Interviewer: What is the target, and where does the binder sit?

Designer: The target is a bacterial group 1 truncated hemoglobin. The binder, a nanobody, is modelled against a largely nonpolar patch of helices and part of the C-terminal tail.

Interviewer: The target sequence is: MQPAQIPSLYDRLGGVYSIATVVDNLVDRVMGDPRLNANPLVDEAHHRVPPAGFKYLVTEMVCWASGGPQKYTGKSMADSHAHLKITSKEWEAFLDDLQQTLDHFAVPTQEQAELKAIVNSTRSDIVTDPELGAGTSSTAASNPSWAGSNRI

The starting nanobody is: EVQLVESGGGLVQPGGSLRLSCAASGFLDVADHFIGWVRRAPGKGEELVARILGLVGRTSYADSVKGRFTISADISKNTAYLQMNSLRVEDTAVYYCAKVPFGIEVDEGGLVYWGQGTLVTVSS

Predicted complex (target, then binder):
Amino acid sequence: MQPAQIPSLYDRLGGVYSIATVVDNLVDRVMGDPRLNANPLVDEAHHRVPPAGFKYLVTEMVCWASGGPQKYTGKSMADSHAHLKITSKEWEAFLDDLQQTLDHFAVPTQEQAELKAIVNSTRSDIVTDPELGAGTSSTAASNPSWAGSNRI
Amino acid sequence: EVQLVESGGGLVQPGGSLRLSCAASGFLDVADHFIGWVRRAPGKGEELVARILGLVGRTSYADSVKGRFTISADISKNTAYLQMNSLRVEDTAVYYCAKVPFGIEVDEGGLVYWGQGTLVTVSS
Repeated sequence: MQPAQIPSLYDRLGGVYSIATVVDNLVDRVMGDPRLNANPLVDEAHHRVPPAGFKYLVTEMVCWASGGPQKYTGKSMADSHAHLKITSKEWEAFLDDLQQTLDHFAVPTQEQAELKAIVNSTRSDIVTDPELGAGTSSTAASNPSWAGSNRI
Repeated sequence: EVQLVESGGGLVQPGGSLRLSCAASGFLDVADHFIGWVRRAPGKGEELVARILGLVGRTSYADSVKGRFTISADISKNTAYLQMNSLRVEDTAVYYCAKVPFGIEVDEGGLVYWGQGTLVTVSS
């Protein structure tokens, strides 16, 4: 319980309408980015997936993660990205697209940091092999010395 | 090198409280990773009971603990906490702190463990 009313990131960004506007710009950058489309699995997905549906799901995700009332109704990040074999290089290109979108809308520094934290929280679900390239099977953990249960 | 270290487990009576701690070290930053608590009871599968994204403060809880457990994070200490109130015998389990992937609902599989676990026993 909060003893004071502190605006959520969702409210500070201006709610669903404003977030959808930011997401619209970001998704257009991502789907048109030659650094991402150089991955043929990503390129195929970008030609197949309806942009409006993609934008809707990303808007839901950001709204929920930032404290809004929306629920994310899409697949997990792992399920939606495992077949794309995303590399660390492609992740860096995506982060660059995000930075350009945030700068385009002059999103204030604190809110940029929080949005980047939301995005970065998905990295381990999306990037399969940041140092060995596409096709290398990754573990559920980022530290290979971990020997706990991978069956969860 | 990268570690999640749980502490705070123990024996408590029904209706009691415990506070679990998960100290992260190395390159794992609680500010921009979902940190969650997973429990494993004897004869039962794994259950994700709570998770938090530290910088943003976004939380999720399993229905089985909602209203009784509260997850929080202290970014300056790189530590997540699970405050467990109104404990019941069925809360008896080994509790693991883990880095939780984004997009997994509470109670779904596919979780990653980083700690050794801490035993919570609720018994009269």

How should we read the outcomes?

Designer: The structures are computed, and every effect on binding is a prediction drawn from them rather than a measurement. Numbering is sequential along each chain, with no antibody scheme. Every change is to the binder, and each step is compared with the working design, the best so far.

Interviewer: What does Ile104 to Pro do, in CDR3?

Designer: Ile104 has no stable contact with the target. With proline, predicted affinity increases greatly, and the change is kept. The binder repositions, and Pro104 rests against the target's Trp64 and Tyr72 and forms a backbone hydrogen bond with its Ile152. Binder Leu48 gains a backbone hydrogen bond to target Asn150, and binder Glu105 a salt bridge to target Arg151, although binder Phe34 leaves target Ser121. Proline restricts the backbone, which may hold the loop in a shape that suits the tail.

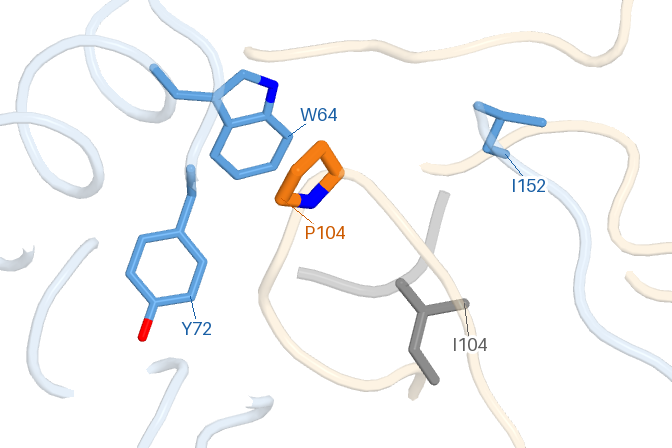
Ile104 to Pro by target Trp64, Tyr72 and Ile152, with the old binder laid onto the new pose, the old side chain gray, the new orange and target residues blue. Each close-up shows one of several predicted models, with close polar atoms joined by dashes; a bond that most other predictions lack is treated as absent in the text.

Interviewer: And Pro104 to Leu together with Tyr113 to Ile?

Designer: Pro104 holds the contacts just described, while Tyr113, also in CDR3, grazes the target's Gly133 and Thr136. The modelled interface deteriorates sharply. The pose moves, neither new residue finds a lasting contact, and binder Leu48 loses its hydrogen bond. Losing proline's rigidity is a plausible cause, but the two changes cannot be separated.

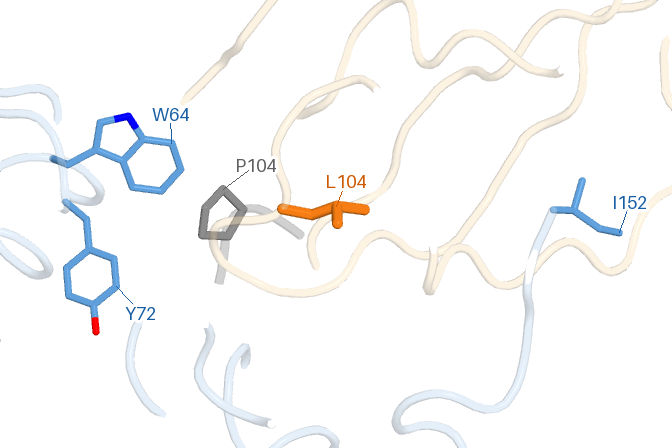
Pro104 to Leu, with target Trp64, Tyr72 and Ile152.

Interviewer: What about Asp107 to Gly?

Designer: This CDR3 aspartate only brushes the target's Trp146 and Ser149. The change is predicted to be neutral and is not carried forward. Glycine makes no stable contact, so those light touches probably contribute little.

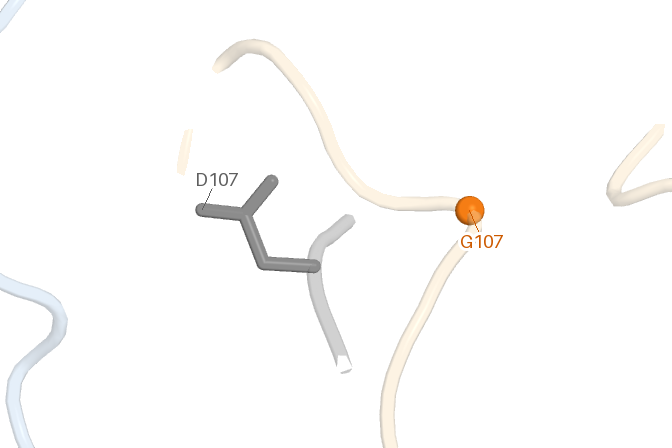
Asp107 to Gly, with the old binder laid onto the new pose.

Interviewer: How does Gly103 to Met fare?

Designer: Gly103, in CDR3, lightly touches target Trp64. Predicted affinity is essentially unchanged, so glycine stays. In a shifted pose, methionine lies against the target's Tyr72 and Ser76, but the binder loses Leu48's hydrogen bond, Arg51's contact with target Ile152 and Pro104's with target Trp64. The gains and losses may cancel.

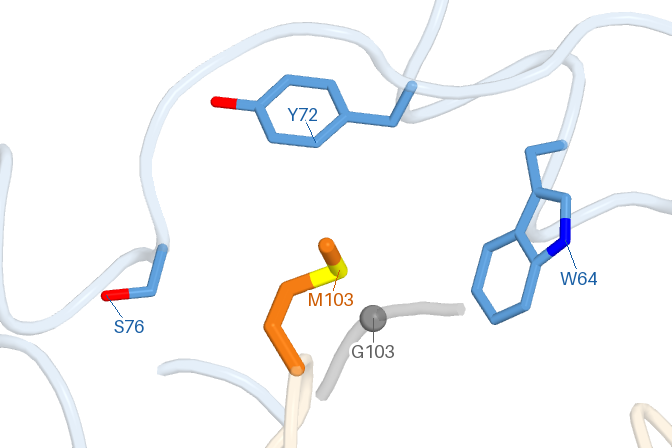
Gly103 to Met, with target Trp64, Tyr72 and Ser76.

Interviewer: In CDR2, what happens with Val56 to Ser?

Designer: Val56 nestles against the target's Glu114 and Ile118. Predicted affinity decreases steeply. The variant cannot be placed reliably, so its contacts are unknown. A small polar serine is probably a poor substitute for valine's branched hydrocarbon against an isoleucine.

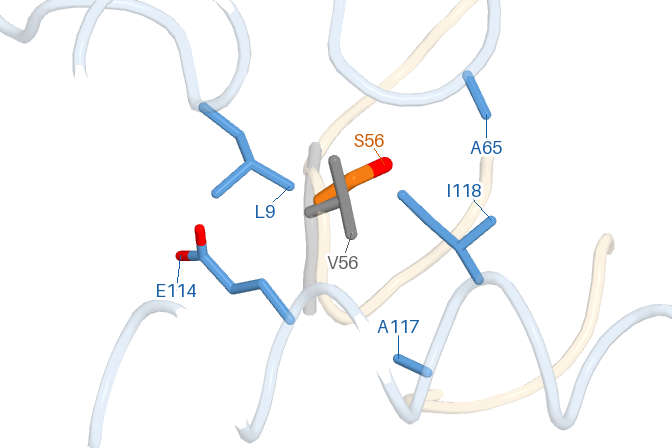
Val56 to Ser, laid onto the earlier pose near target Glu114, Ala117 and Ile118.

Interviewer: This step pairs His33 to Ser with Gly103 to Asp. What follows?

Designer: His33, in CDR1, skims target Ser121, as Gly103 does target Trp64. The modelled interface improves, and both changes enter the working design. Ser33 keeps the same faint contact, while Asp103 meets target Ser76 and hydrogen bonds to the backbone of target Met77. The pose adjusts, taking binder Pro104 away from target Trp64 and Tyr72. A carboxylate is a good partner for a backbone amide, which may help, but neither change can be credited alone.

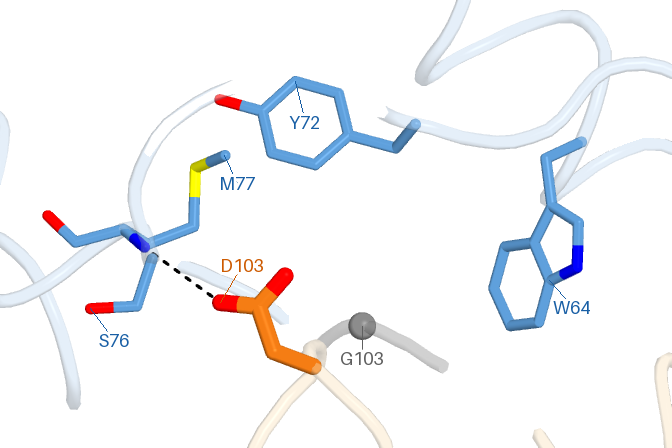
Gly103 to Asp, with target Trp64, Tyr72, Ser76 and Met77.

Interviewer: What does Leu55 to Tyr do?

Designer: Leu55, in CDR2, lies along a target helix at Ala113, Glu114 and Ala117. Tyrosine is predicted to be strongly deleterious. It touches the same residues, and binder Pro104 regains target Trp64 and Tyr72, but binder Asp103 loses its hydrogen bond. The local contacts don't explain the drop; perhaps a rigid ring fits this helix face less well.

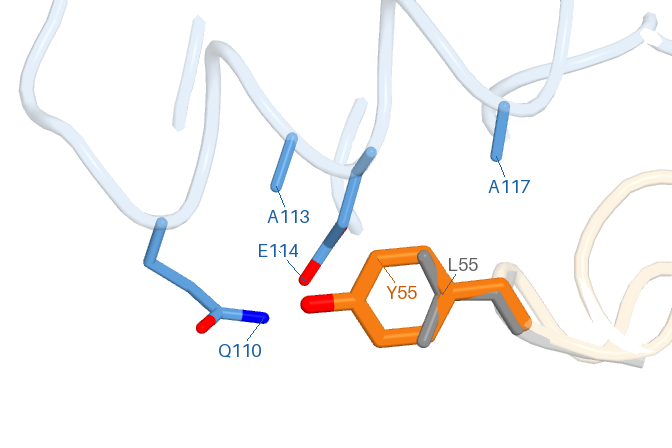
Leu55 to Tyr, with target Gln110, Ala113, Glu114 and Ala117.

Interviewer: And Phe27 to Gln with Ala31 to Tyr, both in CDR1?

Designer: Phe27 has no consistent target contact here, and Ala31 just reaches target Ala117. The modelled interface deteriorates severely, leaving no dependable pose. Tyrosine may be too large for the space beside the helix, though the glutamine could also contribute.

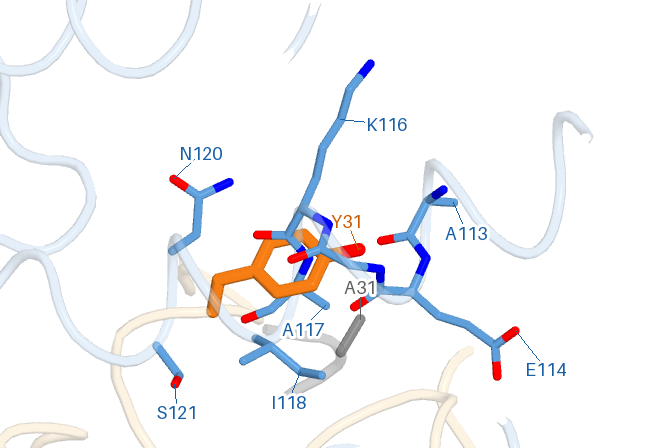
Ala31 to Tyr, laid onto the earlier pose beside target residues including Ala117, Asn120 and Ser121.

Interviewer: What about Phe102 to Gln?

Designer: This CDR3 ring sits among the target's Met61, Trp64, Ala65 and Thr122. There is a large decrease in predicted affinity. The binder shifts, and glutamine retains target Met61 and Thr122 but loses Trp64 and Ala65. A polar amide apparently cannot fill this mostly hydrophobic pocket as the ring does.

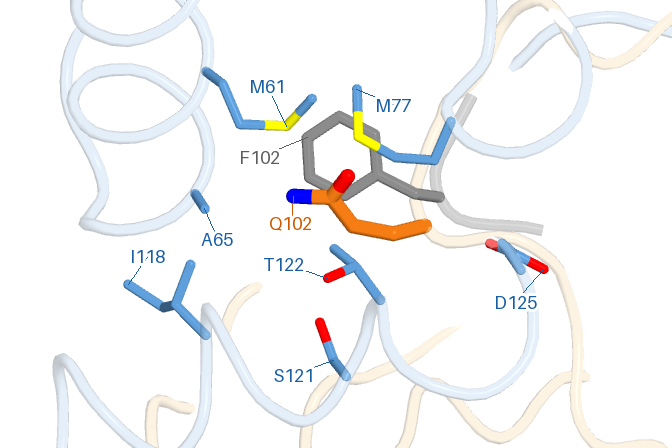
Phe102 to Gln, with target residues including Met61, Ala65 and Thr122.

Interviewer: How about Leu53 to Lys?

Designer: Leu53, in CDR2, presses against target Ile118. The change is predicted to be highly deleterious, and no trustworthy pose emerges. The likely cost is burying a charge against a nonpolar side chain.

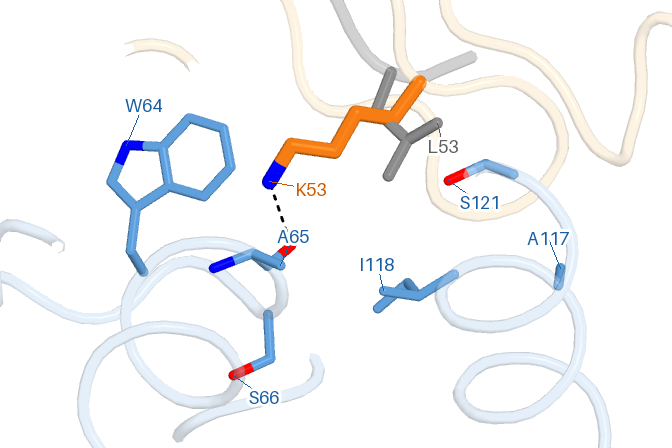
Leu53 to Lys, with target residues including Trp64, Ile118 and Ser121.

Interviewer: What does Ala31 to Gly do?

Designer: Ala31 has only its glancing contact with target Ala117. The modelled interface is about as good as before, and alanine stays. The pose moves, but glycine makes the same light touch, suggesting that the methyl group matters little.

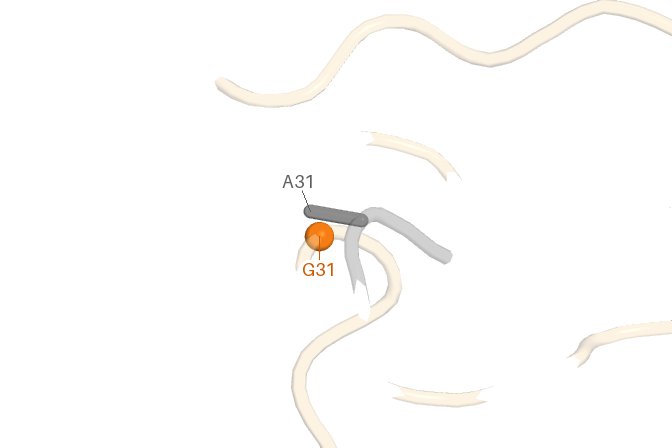
Ala31 to Gly in close-up.

Interviewer: And Phe27 to Gly?

Designer: Phe27 has no steady partner in the working design. Predicted affinity holds level, and the change is not adopted. Glycine has no partner either. Elsewhere, binder Ser60 gains a hydrogen bond to the backbone of target Ile152, while binder Asp107 approaches the like-charged target Asp79. The ring seems dispensable here, which casts suspicion on Tyr31 in the earlier pair without proving it responsible.

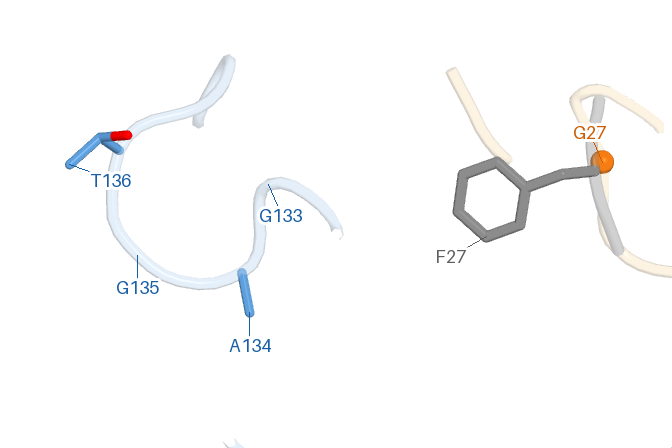
Phe27 to Gly, with target Gly133, Ala134, Gly135 and Thr136.

Interviewer: What happens with Phe34 to Trp?

Designer: In the working design, this CDR1 ring contacts the target's Trp64 and Ser121. The change is predicted to be beneficial and is kept. Tryptophan stays against Trp64 and hydrogen bonds to Ser121. As the pose shifts, binder Ser60 bonds to the backbone of target Ile152, and binder Asp103 loses its bond to target Met77. The indole probably suits this spot by offering both an aromatic face and a hydrogen bond donor.

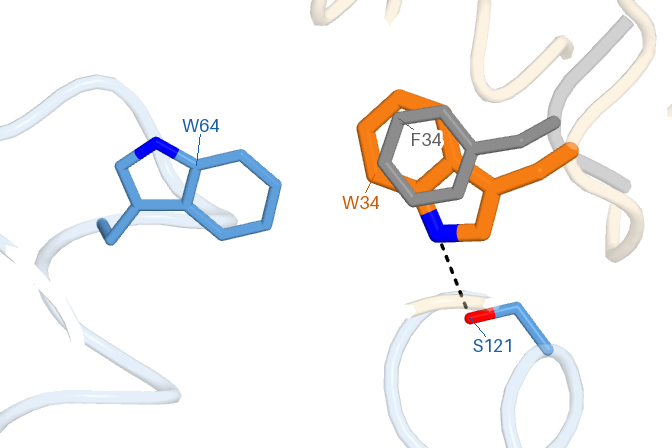
Phe34 to Trp, with target Trp64 and Ser121.

Interviewer: How does Lys99 to Tyr fare alongside Pro104 to Glu?

Designer: Lys99, in CDR3, grazes the target's Ser121 and Ser124, and Pro104 now rests on its Ile152. Predicted affinity decreases drastically, and the binder's placement becomes uncertain. Glutamate may loosen the loop and put a charge beside a hydrophobic residue, but the bulky tyrosine could equally be responsible.

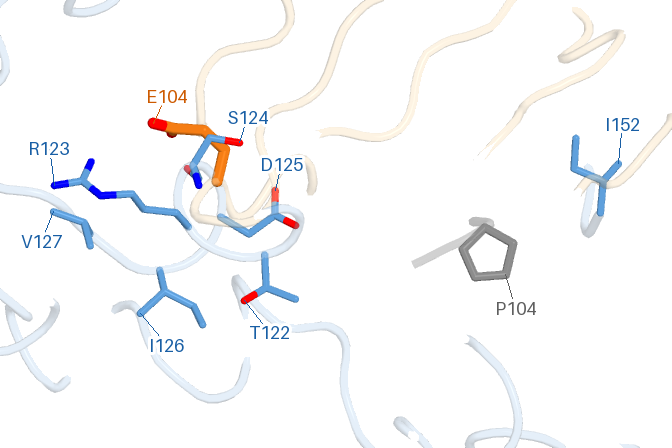
Pro104 to Glu, laid onto the earlier pose near target Ser124, Asp125 and Ile152.

Interviewer: And Pro104 to Phe on its own?

Designer: Again the proline starts against target Ile152. The modelled interface deteriorates. Phenylalanine finds no lasting contact, and the binder's Leu48 and Ser60 lose their hydrogen bonds to the tail. Isoleucine and leucine also fail to engage from here, so backbone shape probably matters more than hydrophobic bulk.

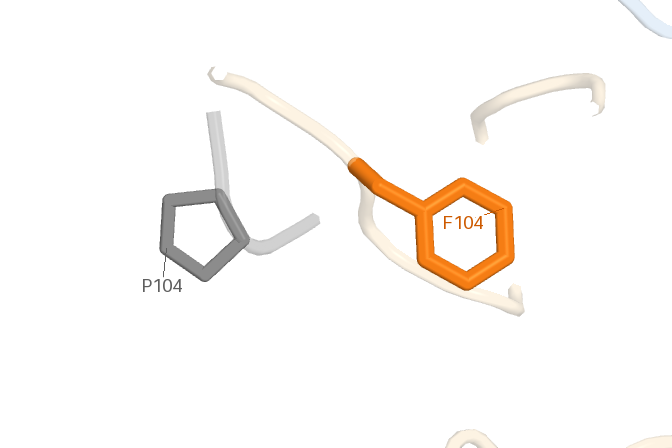
Pro104 to Phe, with the old binder laid onto the new pose.

Interviewer: What about Leu55 to Phe?

Designer: Leu55 still covers the target's Ala113, Glu114 and Ala117. Predicted affinity decreases by a wide margin. Phenylalanine keeps those neighbours, while binder Ser60 loses its hydrogen bond. Since tyrosine behaves similarly, the trouble is more likely the ring than the hydroxyl.

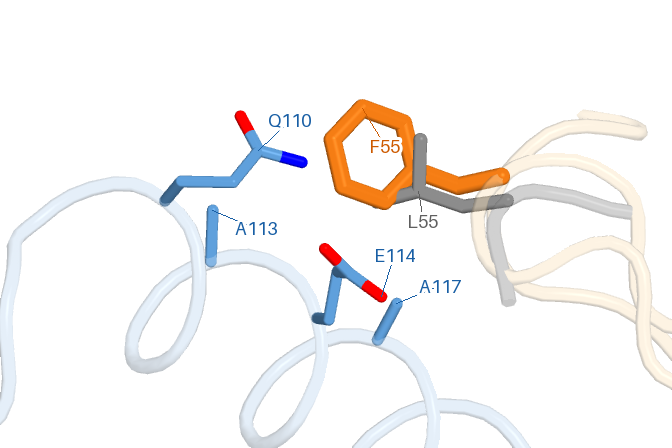
Leu55 to Phe, with target Gln110, Ala113, Glu114 and Ala117.

Interviewer: And Leu55 to Lys?

Designer: The leucine begins on that same helix patch. Lysine is predicted to be deleterious, though less so than the rings. It preserves the local contacts. Binder Asp103 regains its hydrogen bond, binder Ser60 loses its own, and binder Glu108 comes near the like charge of target Asp79. A flexible chain may imitate leucine better than a ring can, while still fitting imperfectly.

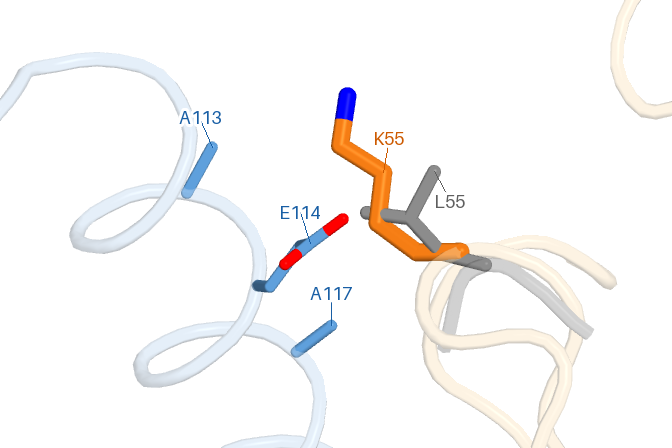
Leu55 to Lys, with target Ala113, Glu114 and Ala117.

Interviewer: What does Asp107 to Gly do in this working design?

Designer: Asp107 now just brushes target Trp146. The change is again predicted to be neutral and is left out. In a shifted pose, glycine grazes target Arg151, binder Leu48 parts from target Trp146, and binder Ser60 loses its hydrogen bond. That bond therefore seems unlikely to explain the losses at position 55 by itself.

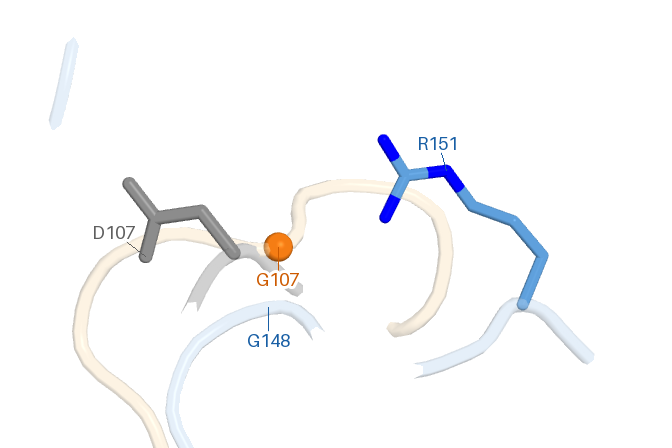
Asp107 to Gly, with target Gly148 and Arg151.

Interviewer: Which design ranks highest overall?

Designer: The one carrying His33 to Ser, Phe34 to Trp, Gly103 to Asp and Ile104 to Pro. Its interface is modelled with confidence, and its predicted affinity is far above that of the start.

Its sequence is: EVQLVESGGGLVQPGGSLRLSCAASGFLDVADSWIGWVRRAPGKGEELVARILGLVGRTSYADSVKGRFTISADISKNTAYLQMNSLRVEDTAVYYCAKVPFDPEVDEGGLVYWGQGTLVTVSS

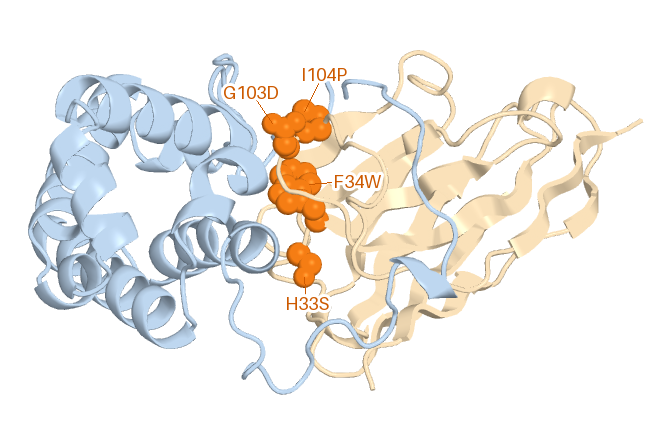
The whole final complex, with the target pale blue, the binder pale orange and side chains that differ from the start as orange spheres.

Interviewer: So what does this target want from a binder?

Designer: The predictions favor a fitted hydrophobic surface over the helices. In CDR2, that means aliphatic Leu53, Leu55 and Val56 along the target helix bearing Ala117 and Ile118. Beside target Trp64 they favor aromatics: binder Phe102 in the pocket with target Met61 and Ala65, and binder Trp34, which also hydrogen bonds to target Ser121.

They favor proline at binder position 104, probably to shape CDR3 while the binder's Leu48, Ser60 and Glu105 engage the target's tail from Asn150 to Ile152. Binder Ser33 and Asp103 are supported only as a pair, and positions 27, 31 and 107 each tolerate glycine.

In the binder, the predictions argue against lysine at 53, rings or lysine at 55, serine at 56, glutamine at 102, and trading Pro104 for a larger hydrophobic side chain.